Researcher: The surface in question spans helices, strands and loops of a DUF2066 domain-containing protein from unclassified Betaproteobacteria, and mixes aromatic, aliphatic and charged side chains. The design is a 68-residue minibinder.

The target is: MTALRPSALRLNRWAWLLALLAFAALAEERTLDLGDGAPIRYEVLSPASPGSAADTARRMLALLADGNIDDAAALSNAPPRRRQVLRDYMDAVGEAEFRRVFAQYASPPNRLVAEVVIGERHLLVWDLADAGHRLAGQYFVLAGEGFLLDDAPSAERARLQRVLGAYRQGRIKP

The starting binder is: MSDEELEKKVFEYANRVIKDIREGKISDKYLEEIEKYVKLLKPFADEGFVVRAILEKLEEIIEEARKK

Modelled complex:
Amino acid sequence: MTALRPSALRLNRWAWLLALLAFAALAEERTLDLGDGAPIRYEVLSPASPGSAADTARRMLALLADGNIDDAAALSNAPPRRRQVLRDYMDAVGEAEFRRVFAQYASPPNRLVAEVVIGERHLLVWDLADAGHRLAGQYFVLAGEGFLLDDAPSAERARLQRVLGAYRQGRIKP
Amino acid sequence: MSDEELEKKVFEYANRVIKDIREGKISDKYLEEIEKYVKLLKPFADEGFVVRAILEKLEEIIEEARKK
């Protein structure tokens, strides 16, 4: 029998226990040792986290598939540079090709398989089913209440690039 | 070289190739050079969707040129 006004302590205990179990299943600390320096410590998060860098990635791909370079570039921590890169690509291949390519990247067979964290920077690892299941990365940084595409160099992004390389070489698994 | 410098250089190269093809300035030797460039940079294609898209476009250009 649900109490007519359920006890907040009972509901809070079960919700709290379920959250702890979900957190333990969703987060994992790992170490990558390449033998050429200090080991790289990173965390792997479940790709099911709402409001995450994946939301920014999905919004960016949708805007690019619509040909909306300006709004997509605004999702970067370096909008003028990102805008110029995207404009130059669209000018080179034409709007129809630009939109088709990014709609393809956003298609359901391509899926997020890992989210890797070092500090405030996140790497999203994508399984590109339409490209022989090759793994692709996107880099994001926490900025205020959300994530931006990380167009700025940092030690954390350099370490994330080495982690992506290890995924692509099969040295580590998602 | 930083990822920003890599994207810029790959993109400038692709623009030059596309312009050269539009102007009819393509040869078997040039196609070999483009293919070597793509092969060299393919390991970096999956560090960002823009670099990947550029390299895939260059591969399409090579294949279309060879169907003639």

Modeller: Every structure and outcome here is computed, so each verdict reflects a predicted interface and not an assay. Each round is compared with the template, the best design up to that point.

Researcher: The first round is E4D+E56A. What do those binder glutamates touch?

Modeller: They sit in helices 1 and 3, but the starting binder has no reliable placement on the target, so their contacts are unknown. Shortening one and removing the other's charge is predicted to be deleterious. The variant cannot be placed either.

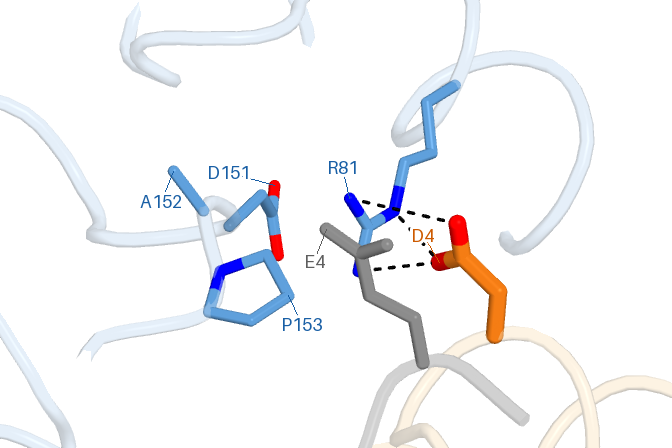
E4D is shown with the old side chain gray, the new one orange, and target Arg81, Asp151 and Pro153 blue. The close-ups each come from a single predicted structure, whose polar contacts are dashed; a bond that most other predictions lack is treated as absent in the text.

Researcher: What about D3E+E56V?

Modeller: This lengthens an acid in helix 1 and puts a branched hydrophobic residue in helix 3. By the model, the design is less likely to bind. Valine is a poor helix former, but no dependable contacts point to a cause.

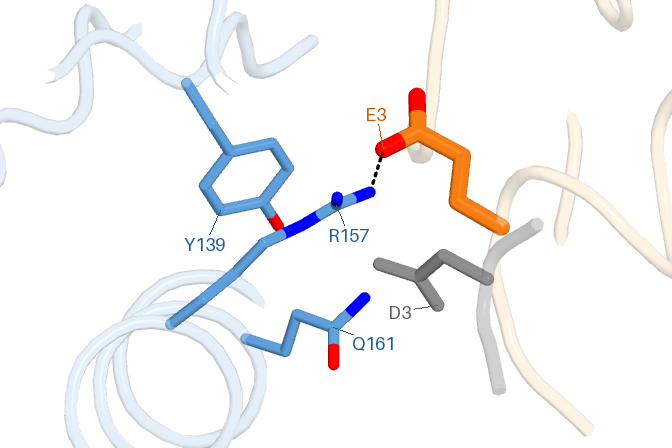
D3E is shown with target Tyr139, Arg157 and Gln161.

Researcher: D46E+K57R keeps both charges. How does it fare?

Modeller: Binder Asp46, in the loop before helix 3, grows by one carbon, and Lys57 in that helix becomes arginine. The pair is expected to hurt, and the binding position stays uncertain.

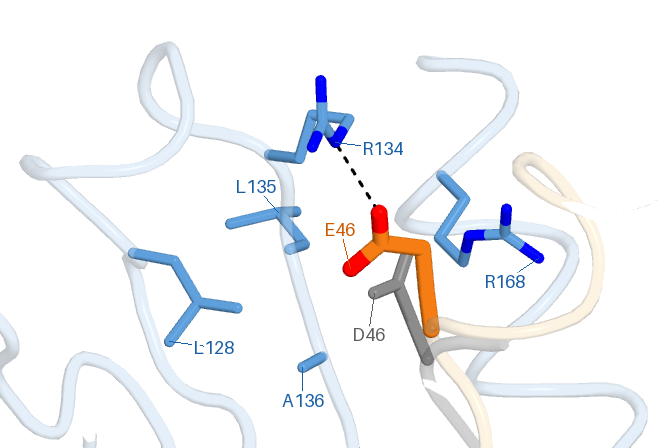
D46E is shown with target Leu128, Arg134 and Arg168.

Researcher: And F11Y+A53L?

Modeller: One adds a hydroxyl to a ring in helix 1, and the other adds bulk to helix 3. The variant is predicted to bind more weakly, again with no trustworthy complex to explain why.

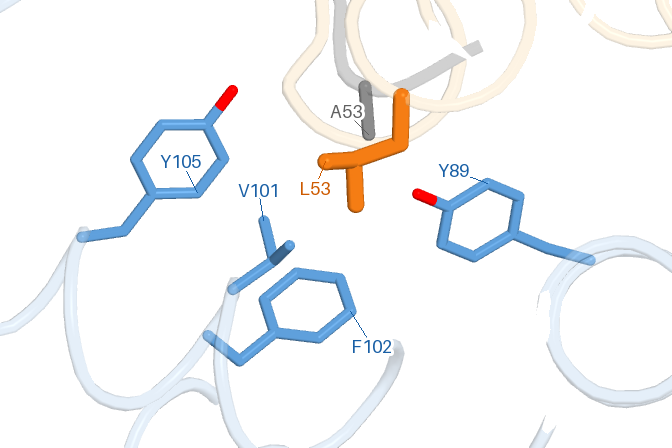
A53L is shown with target Tyr89, Val101, Phe102 and Tyr105.

Researcher: What does V38I do alone?

Modeller: It adds a carbon to a hydrophobic side chain in helix 2, and is predicted to be deleterious. The reason is unclear, and the starting sequence remains the template.

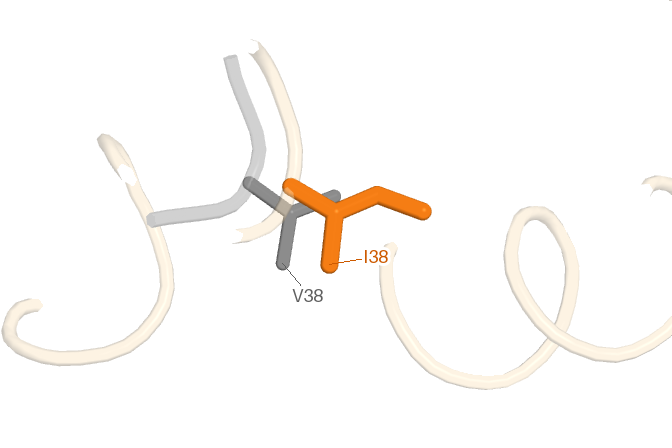
V38I is shown with no target residue near enough to draw.

Researcher: How about F11M+R52D?

Modeller: The helix 1 ring becomes a flexible methionine, and a charge in helix 3 is reversed. This design is far more likely to bind, by the model, and becomes the template. It now has a defined position, with binder Asp52 forming a salt bridge to target Arg168 and binder Met11 just grazing target Val85. The bridge may help, or methionine may let the helices settle better, but this round cannot separate the two.

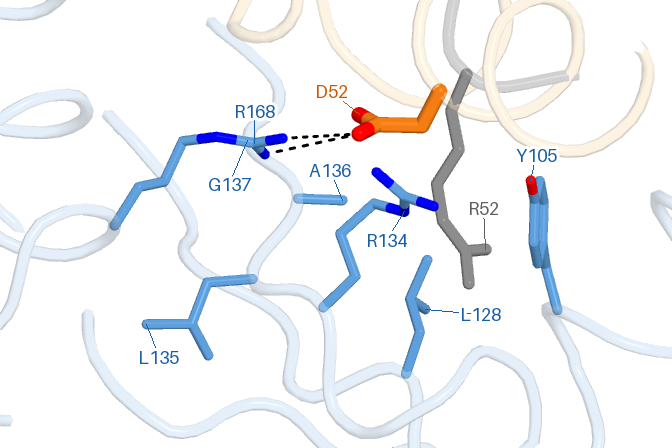
R52D is shown with target Tyr105, Arg134 and Arg168.

Researcher: What does N15Q+R22L change?

Modeller: Both are in helix 1. Binder Asn15 rests against target Ala92, while binder Arg22 hydrogen-bonds to the backbone of target Asp91 and Ala92 and lies against Val93. The replacements are expected to hurt badly, and the placement becomes unreliable. Leucine's side chain cannot make those hydrogen bonds, a plausible cause, though the longer glutamine may contribute.

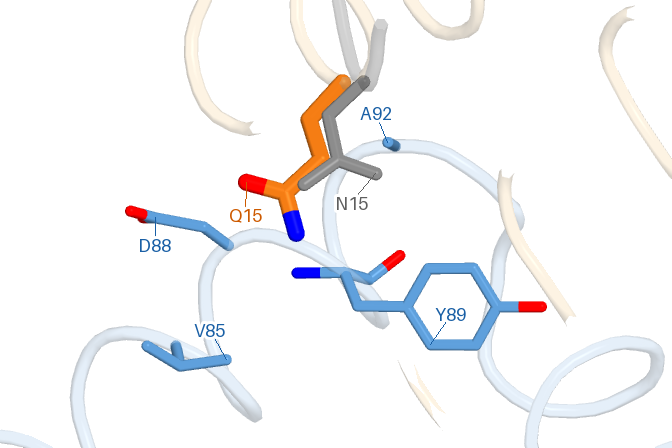
N15Q is shown with target Val85, Asp88, Tyr89 and Ala92.

Researcher: And E47F+V50I?

Modeller: Glu47, in the binder's loop, makes salt bridges with target Arg81 and Arg82, though it is also near target Asp151. Val50 in helix 3 fits against target Val85 and Tyr89. Predicted binding is much weaker, with no settled arrangement. Phenylalanine gives up the charge pairing and isoleucine may crowd a close fit, so either could be responsible.

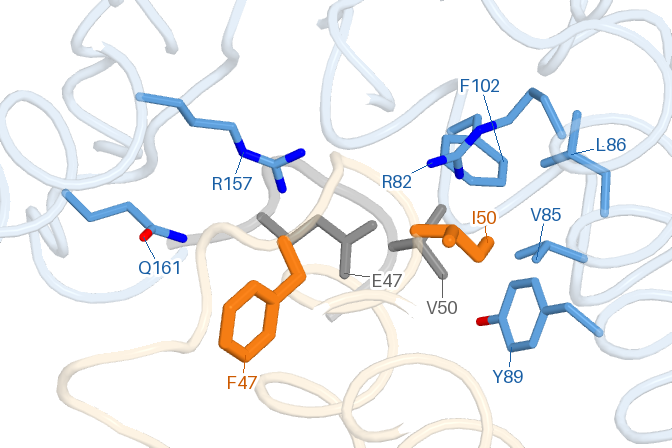
E47F+V50I is shown with target Arg82, Val85, Tyr89 and Gln161.

Researcher: F49W+A53Y enlarges two residues of helix 3. What surrounds them?

Modeller: Binder Phe49 nestles among target Leu61, Tyr105, Trp126, Ala136 and Gln138. Binder Ala53 meets target Tyr89 and Tyr105, with a backbone hydrogen bond to the latter. The pair is predicted to be strongly deleterious, and the binder loses its defined position. Probably at least one site lacks room for a large ring.

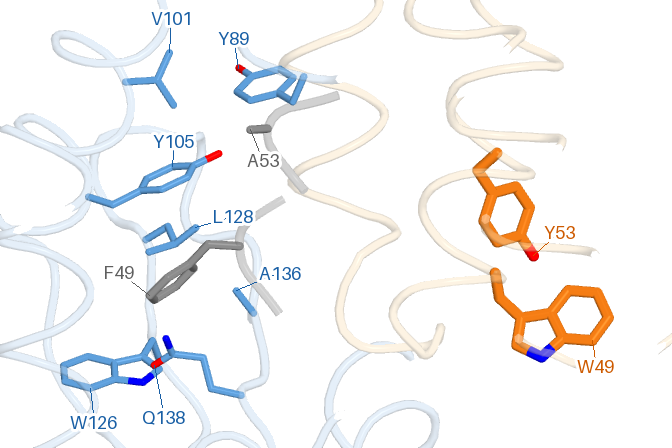
F49W+A53Y is overlaid on the template's pose, with target Tyr89, Tyr105 and Trp126.

Researcher: What happens with N15W+L55F?

Modeller: Binder Asn15 contacts target Ala92, whereas Leu55 in helix 3 has no consistent target partner. The model makes this variant far less likely to bind and cannot place it securely. Both larger residues tried at position 15 accompany losses, which suggests limited space, but neither is tested alone.

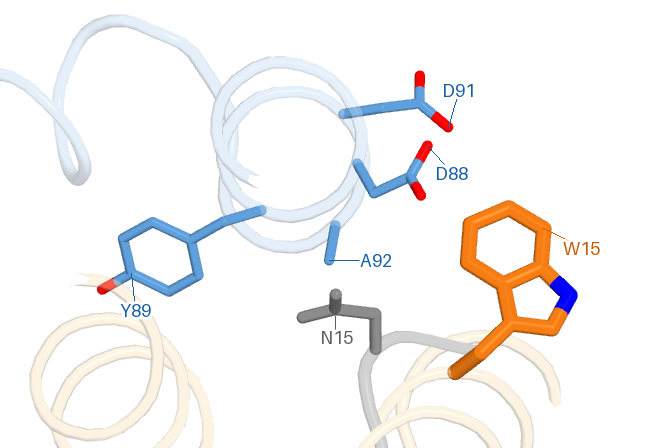
N15W is overlaid on the template's pose, with target Asp88, Tyr89, Asp91 and Ala92.

Researcher: What about K8R?

Modeller: Lys8, in binder helix 1, makes no lasting contact with the target. The replacement is predicted to be beneficial and joins the template. Arg8 has no steady partner either, but binder Asp52 gains a salt bridge to target Arg134. The effect appears indirect, and the contacts do not show how it arises.

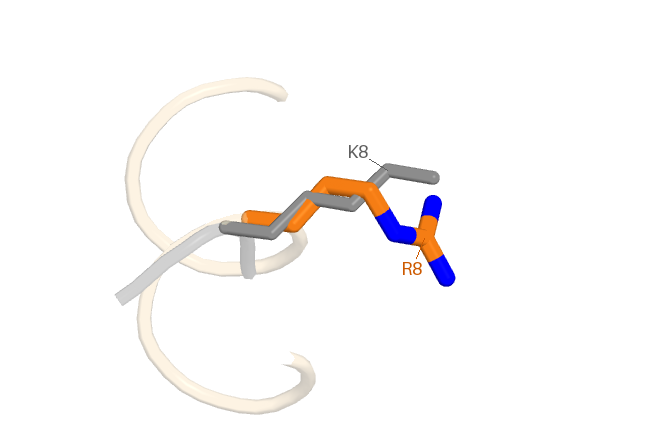
K8R is shown with no target residue near enough to draw.

Researcher: How does D46E+D52R do?

Modeller: Binder Asp46 lies against target Leu164, and binder Asp52 hydrogen-bonds to target Tyr105 besides pairing with Arg134. Lengthening the first and restoring arginine at the second is expected to hurt greatly. No reliable complex remains, and this pair alone cannot tell us which replacement is responsible.

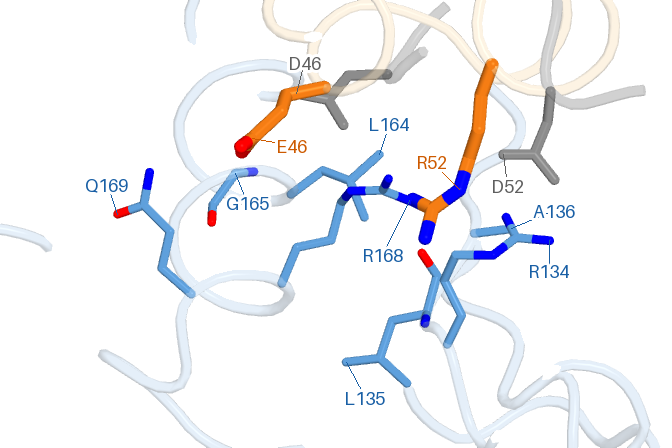
D46E+D52R is overlaid on the template's pose, with target Arg134, Leu164 and Arg168.

Researcher: And D46E by itself?

Modeller: Now only the loop residue against target Leu164 changes. The design is predicted to bind much more weakly, and its placement is lost. Since the charge is unchanged, the loop probably depends on aspartate's shorter reach or its backbone preferences. This replacement could account for the previous loss without any harm from D52R.

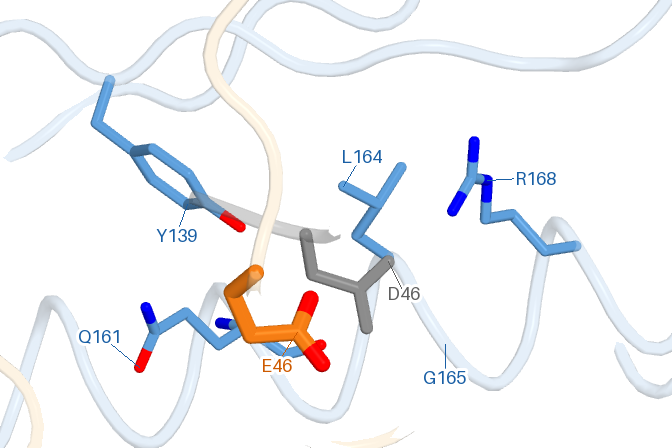
D46E is shown with target Tyr139, Gln161, Leu164 and Arg168.

Researcher: E7K+D52R turns two acids into bases. What follows?

Modeller: Glu7 in helix 1 has no regular target contact, while binder Asp52 holds target Tyr105 and Arg134. The variant is predicted to bind much more tightly and becomes the template. Binder Arg52 lies along target Tyr105, Leu128, His133 and Ala136, forms a salt bridge with Asp130 and hydrogen-bonds to the backbone of His133.

Elsewhere, binder Glu4 leaves target Arg81 and Pro153 for a salt bridge with Arg157, binder Asp46 gains contact with target Arg168, and binder Lys57 pairs with target Glu97. Arginine's length and charged tip seem to suit this site. Still, E7K may share the credit, and the starting binder also has Arg52, so its value probably depends on the surrounding sequence.

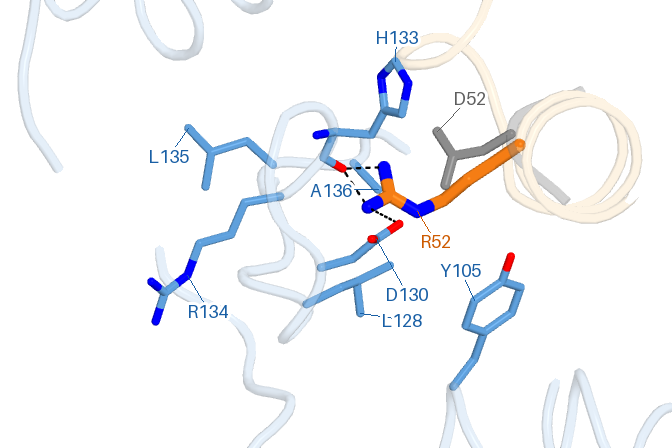
D52R is shown with target Tyr105, Leu128, Asp130 and His133.

Researcher: What does I26L+F49L do?

Modeller: Ile26, in a binder loop, has no stable target contact, and binder Phe49 still occupies the pocket around target Leu61 and Trp126. The pair is predicted to be neutral, so the template stays. Leu49 keeps only target Tyr105 and Gln138, and binder Ala53 stops packing against Tyr105. Binder Asp46 gains a backbone hydrogen bond to target Tyr139, which may offset the lost packing.

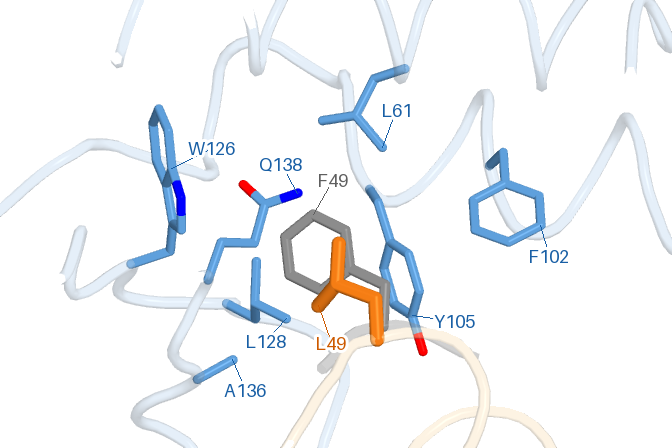
F49L is shown with target Leu61, Tyr105, Trp126 and Gln138.

Researcher: And F49L without I26L?

Modeller: The same pocket ring gives way to leucine, with Ile26 retained. By the model, binding is far less likely, and the position becomes uncertain. Leucine may underfill the pocket, yet it is tolerated alongside I26L. The contacts do not explain that compensation.

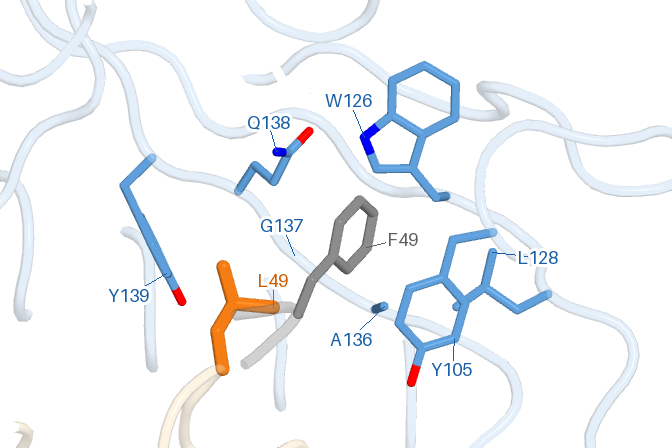
F49L is overlaid on the template's pose, with target Tyr105, Trp126, Ala136 and Gln138.

Researcher: What about the neighbouring replacements D46E+E47Y?

Modeller: In this template, binder Asp46 shares a backbone-to-backbone hydrogen bond with target Gly137 and rests against Leu164 and Arg168. Binder Glu47 hydrogen-bonds to target Gln161. The prediction is strongly deleterious, with no dependable placement. The longer acid may again disturb the loop, which leaves tyrosine's own effect unknown.

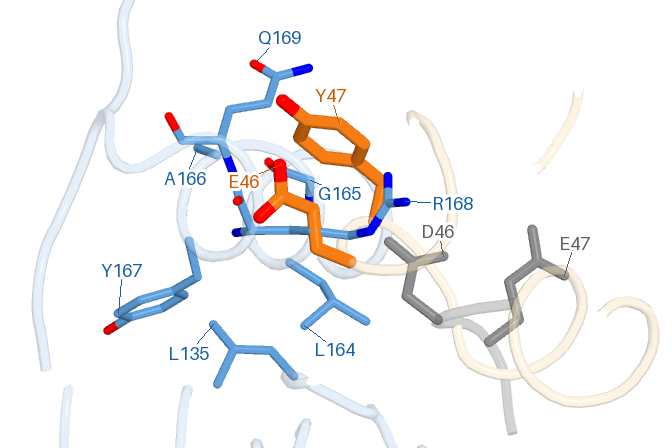
D46E+E47Y is overlaid on the template's pose, with target Leu135, Leu164 and Arg168.

Researcher: And D46E+F49L?

Modeller: This alters both the loop residue beside target Gly137 and the ring in the Trp126 pocket. It is expected to hurt severely, and the model finds no convincing arrangement. Each replacement is harmful alone in an earlier round, and neither appears to rescue the other.

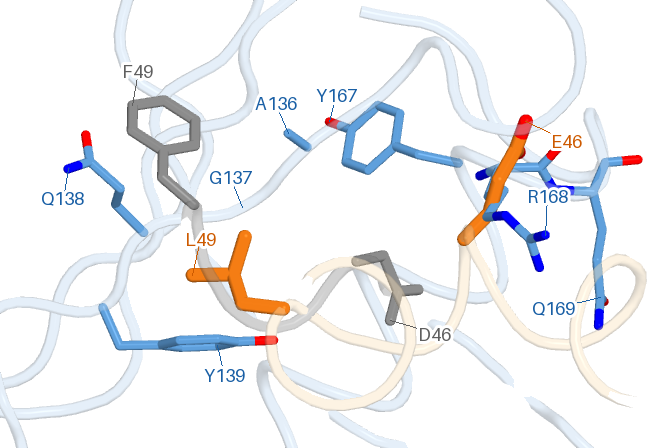
D46E+F49L is overlaid on the template's pose, with target Gly137, Gln138 and Arg168.

Researcher: Which design is best overall?

Modeller: It is the template from the E7K+D52R round, which has a confidently modelled interface and is predicted to be far more likely to bind than the start. Position 52 is back to arginine, so the net change is E7K+K8R+F11M.

Its sequence is: MSDEELKRKVMEYANRVIKDIREGKISDKYLEEIEKYVKLLKPFADEGFVVRAILEKLEEIIEEARKK

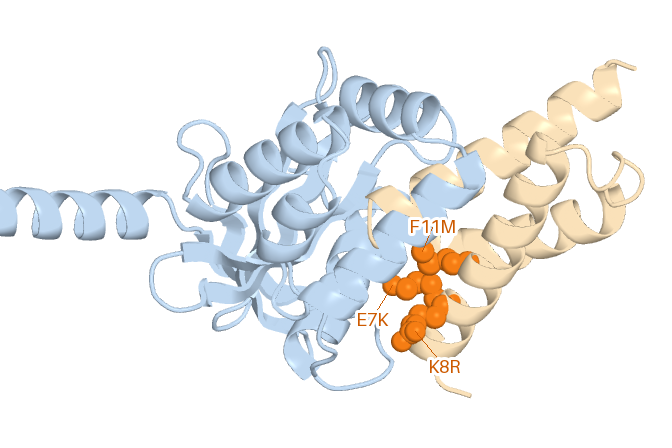
The whole final complex is shown with the target pale blue, the binder pale orange and the E7K+K8R+F11M side chains as orange spheres.

Researcher: So what does this target want from a binder?

Modeller: The predictions favor an interface centred on helix 3. Phenylalanine at binder position 49 fills the pocket of target Leu61, Tyr105 and Trp126, with compact Val50 and Ala53 against target Tyr89. At binder position 52, arginine reaches target Asp130 and His133 in the best design, although aspartate finds target arginines in earlier templates.

The preceding loop favors a short aspartate at 46, which, like binder Gly48, bonds to the backbone of target Gly137, and a polar Glu47 facing target Gln161. In helix 1, the best design keeps the modest Asn15 and the hydrogen-bond donor Arg22 beside target Ala92. It also carries Lys7, Arg8 and Met11, so residues with little direct contact matter too, though only Arg8 shows a benefit alone.

The predictions argue most clearly against glutamate at 46 and against leucine at 49 on its own. Added bulk at 15, 49, 50 or 53, aromatic rings at 47 and loss of Arg22 also look unfavorable, but that evidence comes from paired replacements.